Student: A tyrosine on one strand of invasion protein IalB, from Rhodobacterales, sits among the hydrophobic side chains of a 64-residue minibinder.

The target is: MKVELKVDAAMTRLMIALLISCLPATGVLAEWAMRPPKAGDDNGSAVVQNAEGHRLKIGCGNGGSIAISLTPDTRPADLKFVGDGAVIYFRVDGGRPLQMPATCGTQGCYQDFMLGGEPWPISQMRAITSALRVGSSVDVLLGGKIMSRFDLSGSSAALSELEARTQCDGL

The starting binder is: DEYRREIEDLIREYDLPPDVAAVIRRVLDAFEDKGFIHRILRKLIERNAGNTKAIKSIANFLLD

Predicted structure:
């Protein structure tokens, strides 16, 4: 009897340990979250992190400006020397890629505020955010190669929270 | 040091309001790769010269 009880206790601890070990994969799969403005700042963001630790961030300021960044530097090795005028693409669920001109470097890719000297219209930013709301996953591409991939679970809720906390329309 | 002077020159050239200039300086200080962030800040300021609200909002995004 005592031996069976001792074995039962060890089996219980093993089952608990296995359950803990079998809990969601690493902390690398994160849902989309809204990050409110810090004290003294007027900008918030919606952000997601993938299994590789890459972060896609969408910001909206009280001035209604939309910004997008991908961090850290995830450029393919043969494309690390793309200068100004890089164009990254967002491909939601294998659909039509949506372009975003970007400045890319050692700390990631950030939305470019100039494309051939022409303003980059907010409607193109909204096309990207709208696609991110309704999909399951997004590939982020440079030069035809995938820089990152993100799960889109919770994107619509996070973007709606961001819109509620900022002055951007039509996220 | 060299990038700080160039950013201060841009702030002066475009007559940025003090609150906007303060955020720009915070962005410059927050990024380790000064050449990279200087290139971003120059584009931000030059492209949006008539829209200081947009400059401030995007600079705050860079800090977050």
């Amino acid at each position: 009897m005592k031996v069976e009880l001792k074995v039962d206790a060890a089996m219980t601890r093993l089952m608990i340990a296995l359950l803990i070990s079998c809990l969601p994969a690493t902390g690398v799969l994160a849902e989309w979250a809204m990050r409110p403005p810090k004290a003294g700042d007027d900008n918030g963001s919606a952000v997601v992190q993938n299994a590789e630790g890459h972060r896609l961030k969408i910001g909206c300021g009280n001035g209604g400006s939309i910004a997008i960044s991908l961090t850290p530097d995830t450029r393919p090795a043969d494309l690390k020397f793309v200068g100004d005028g890089a164009v990254i693409y967002f491909r939601v669920d294998g659909g039509r890629p949506l372009q975003m001109p970007a400045t890319c470097g050692t700390q990631g890719c950030y939305q470019d505020f100039m494309l051939g000297g022409e303003p980059w219209p907010i409607s193109q930013m909204r096309a990207i955010t709208s696609a991110l709301r309704v999909g399951s996953s997004v590939d982020v591409l440079l030069g035809g190669k995938i820089m990152s991939r993100f799960d889109l679970s919770g994107s619509s809720a996070a973007l709606s929270e961001l819109e509620a906390r900022t002055q951007c329309d039509g996220l | 040091d060299e990038y700080r002077r160039e950013i201060e020159d841009l702030i002066r050239e475009y007559d940025l309001p003090p609150d906007v200039a303060a955020v720009i300086r915070r962005v410059l200080d927050a990024f380790e790769d000064k050449g990279f962030i200087h290139r971003i800040l120059r584009k931000l300021i030059e492209r949006n010269a008539g829209n200081t609200k947009a400059i401030k909002s995007i600079a705050n995004f860079l800090l977050d």

What surrounds that tyrosine?

Tutor: That is target Y110, met by binder F31, F36, I40 and L62. Nearby, the target offers acidic D84 and D112 and hydrophobic F113 and M114. Every structure and effect on binding here is inferred by computation, not observed.

Student: The start is our first template, meaning the best design so far. What about K43M+F61Y? Binder K43 forms salt bridges with target D84 and D112 and a hydrogen bond with T103, while F61 lies across target strands 57–59 and 67–69.

Tutor: That variant ranks lower. Methionine loses those polar bonds, while tyrosine adds hydrogen bonds to target K57 and S69. The missing charge may outweigh that gain, but the two effects are mixed.

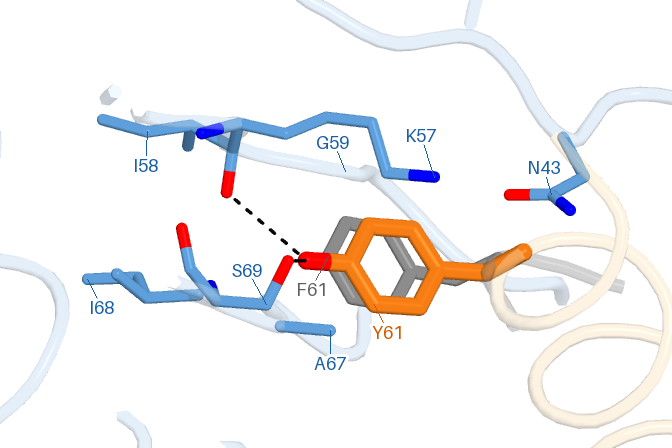
Binder F61Y is shown near target K57, A67 and S69, with the old side chain gray, the new one orange and target residues blue. The close-ups each come from a single predicted structure, whose polar contacts are dashed; a bond that most other predictions lack is treated as absent in the text.

Student: And F36H+D64E? Binder F36 covers target T103–G105, Q107 and Y110, and D64 bonds to target R35, S45 and K57.

Tutor: The pair is predicted to be deleterious. The binder cannot be placed reliably, so there are no contacts to explain why.

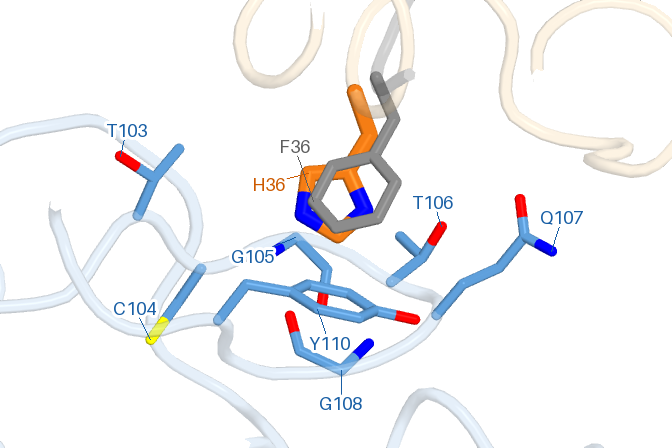
Binder F36H is shown with target T103–G108 and Y110.

Student: Binder N60 rests against target D41. What does N60R do?

Tutor: It is predicted to be neutral, and the template stays. Arginine adds a salt bridge to target D41, but an ion pair with a loop may gain little over contact with water.

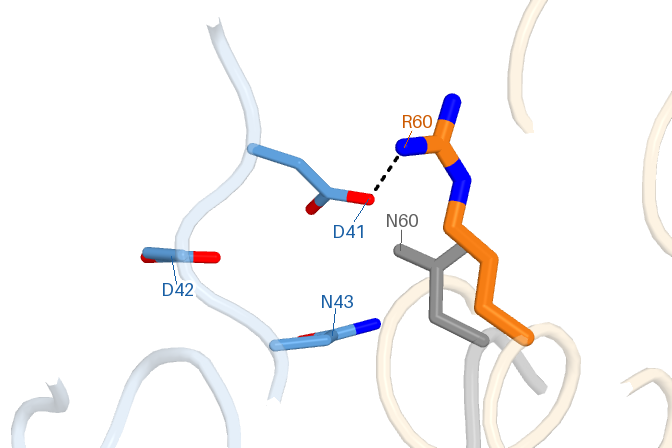
Binder N60R appears beside target D41, D42 and N43.

Student: What about I40L+D64W? Binder I40 touches target T103 and Y110, and D64 has its salt bridge to target R35.

Tutor: It is inferior by the score. Leucine keeps only target Y110, and tryptophan leans on target R35 and S45 without the polar bonds. Either loss could matter.

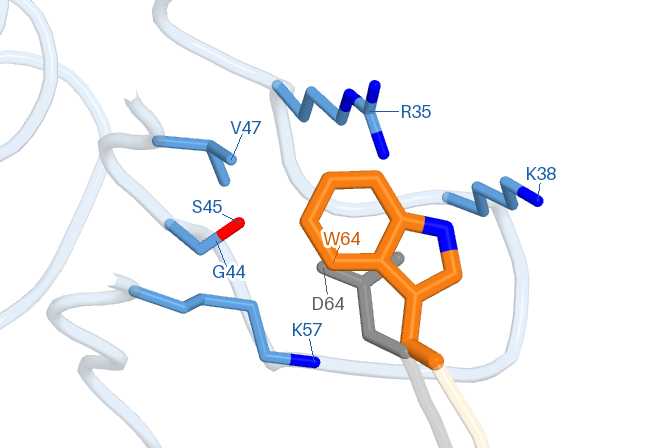
Binder D64W is drawn near target R35, S45 and K57.

Student: Binder S57 makes a backbone hydrogen bond to target N43. How does S57D fare?

Tutor: It ranks higher and becomes the template. Aspartate touches target G61 and hydrogen-bonds to the backbone of N62. That fit probably outweighs the like charge of target D42 nearby.

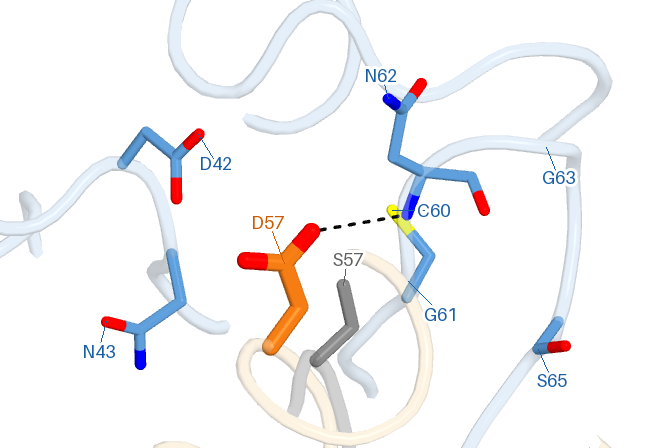
Binder S57D is shown among target D42, N43, G61 and N62.

Student: In this template, binder R47 lies against target F113, M114 and P119. What about R47K?

Tutor: The change is predicted to be harmful. Lysine keeps the charge but reaches only target M114, suggesting that surface coverage matters here.

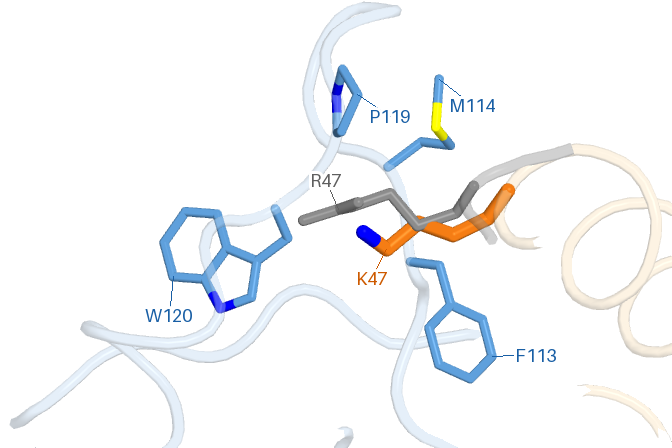
Binder R47K appears with target F113, M114 and P119.

Student: And R47Y, facing the same patch?

Tutor: That is predicted to be beneficial and is carried forward. Tyrosine touches target F113 and M114, and binder R39 gains contact with target D84. A flat ring plausibly suits this hydrophobic surface.

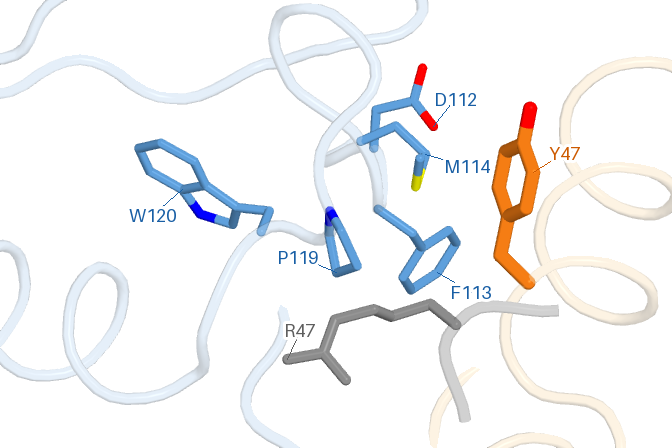
Binder R47Y appears with target D112, F113, M114 and P119.

Student: Binder F61 still spans the target strands around G59 and A67. What happens with F61Q?

Tutor: It ranks far lower. Glutamine keeps the backbone bond to target K57 and touches G59, C60 and A67, but loses I58, I68 and S69. The small glycine and alanine likely leave a shelf that a broad ring covers better.

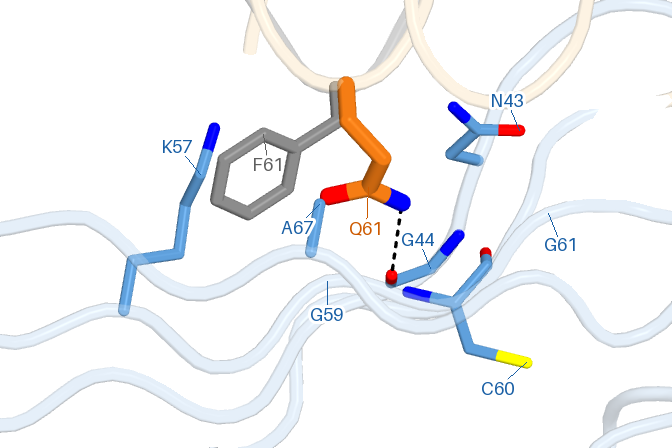
Binder F61Q is drawn with target K57, G59, C60 and A67.

Student: What of L62P, where the binder's leucine touches target Y110?

Tutor: It is predicted to be strongly deleterious, and no dependable arrangement of the complex emerges. Proline lacks a backbone amide hydrogen and may disrupt the binder's fourth helix.

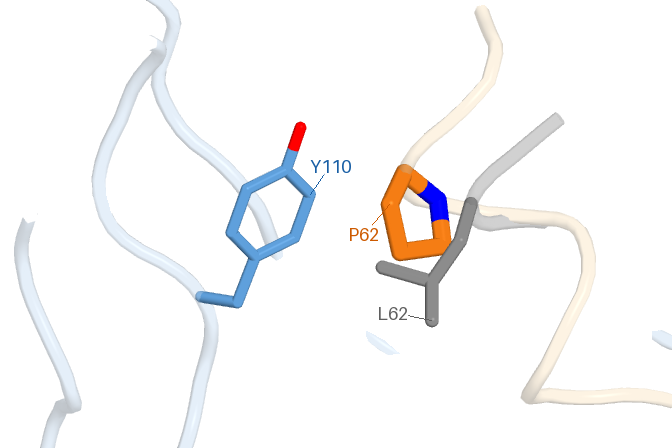
Binder L62P is shown beside target Y110.

Student: And K43G, replacing the lysine that bridges target D84 and D112?

Tutor: This variant ranks lower. Glycine only grazes target F113. Binder R39 picks up bonds to target T103 and D112, apparently without making up for the lysine.

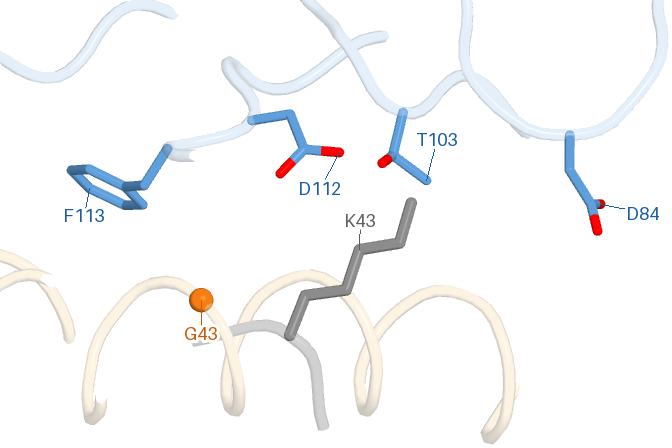
Binder K43G appears with target D84, T103, D112 and F113.

Student: How about Y47K+I58F? Binder Y47 meets target F113 and M114, and I58 meets target S65 and F113.

Tutor: The pair is superior by the score and becomes the template. Phenylalanine sits against target A67 and F113, and lysine now reaches both F113 and M114. Since lysine ranks lower in R47K, the larger ring at 58 is a plausible source of the gain, but no variant isolates it.

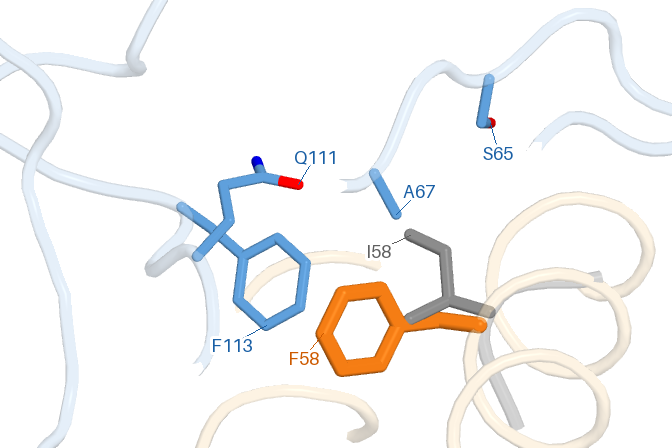
Binder I58F is shown with target S65, A67, Q111 and F113.

Student: What about E32Q+F36M? Binder E32 has a backbone bond to target Q107, and F36 still covers the patch beside target Y110.

Tutor: Together they are predicted to be harmless but no better, so neither is kept. The backbone bond survives, and methionine holds target C104, G105 and Y110 while losing T103 and Q107. New bonds elsewhere, including binder K53 to target D42, may compensate.

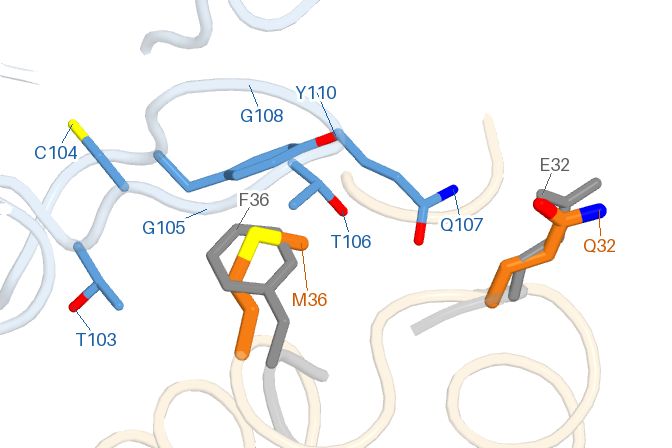
Binder E32Q+F36M is drawn with target T103–G108 and Y110.

Student: And L44F+K53M? Binder L44 touches target F113, and K53 touches target G63.

Tutor: That is predicted to be very harmful. Methionine shifts to target N62. Phenylalanine still meets target F113, but binder F58 loses that contact and K47 loses target M114, which suggests crowding.

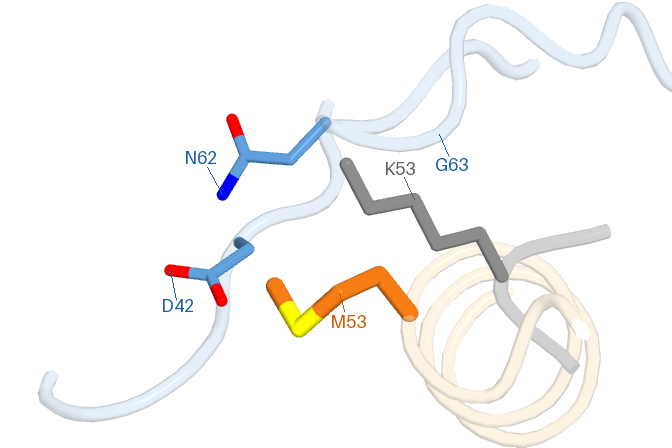
Binder K53M appears near target D42, N62 and G63.

Student: What about L44F+N60D, with binder N60 currently against target N43?

Tutor: It is far inferior by the score. Phenylalanine again touches target F113, while aspartate hydrogen-bonds to target N43 but sits near D41, where repulsion is possible. Both variants share L44F, making it suspect, though it never appears alone.

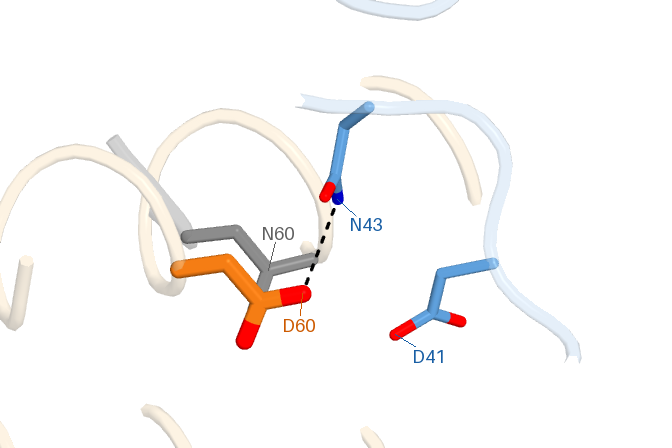
Binder N60D is shown with target D41 and N43.

Student: How does I40L do alone, where isoleucine contacts target T103 and Y110?

Tutor: It ranks lower. Leucine keeps both partners, and binder D57 gains a hydrogen bond to target S65, so the contacts don't explain the drop.

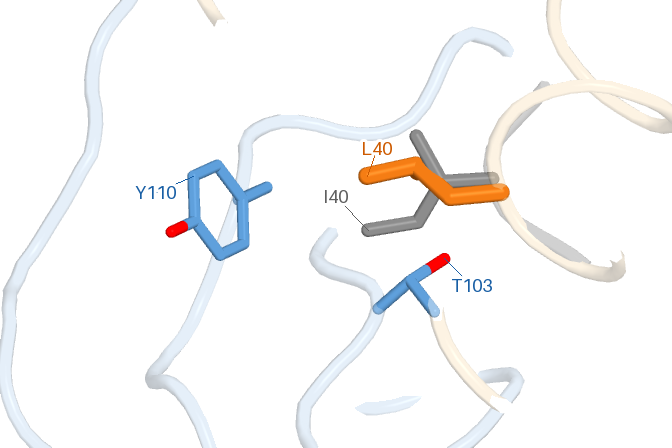
Binder I40L is drawn beside target T103 and Y110.

Student: And K43L? The binder's lysine bonds to target D84, D112 and T103 and also touches F113.

Tutor: It is predicted to be strongly deleterious. Leucine merely brushes target D112 and F113. It probably leaves the acidic pair without a partner while hindering their access to water.

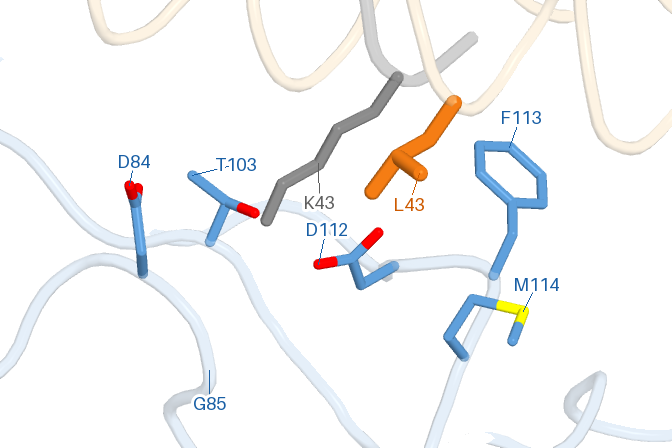
Binder K43L appears among target D84, T103, D112 and F113.

Student: Which design is best overall?

Tutor: The one carrying R47K+S57D+I58F relative to the start. It ranks far higher than the starting binder, and its interface is predicted with confidence.

Its sequence is: DEYRREIEDLIREYDLPPDVAAVIRRVLDAFEDKGFIHRILRKLIEKNAGNTKAIKDFANFLLD

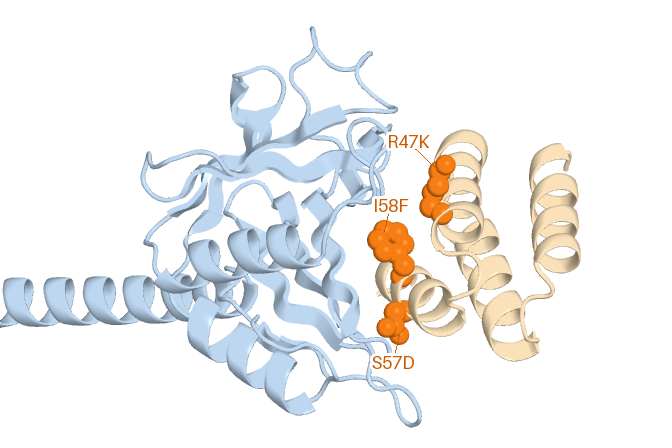
The whole final complex shows the target in pale blue and the binder in pale orange, with the side chains of R47K+S57D+I58F as orange spheres.

Student: So what does this target want from a binder?

Tutor: The predictions favor broad hydrophobic contact with a few well-placed charges. Binder F61 lays an aromatic ring across the strands, while F31, F36, I40 and L62 surround target Y110. Isoleucine is preferred to leucine at 40, and methionine is tolerated at 36 alongside E32Q.

Around target F113, they favor binder L44, F58 and a side chain at 47 that reaches both target F113 and M114: tyrosine, or lysine when paired with F58. For charge, they favor lysine at binder 43, between target D84 and D112, and aspartate at binder 57, bonding to the backbone of the target's 62–63 loop.

They argue against removing the charge at binder 43, glutamine at 61 and proline at 62. With less certainty, because these changes come only in pairs, they also disfavor phenylalanine at 44 and replacing binder D64.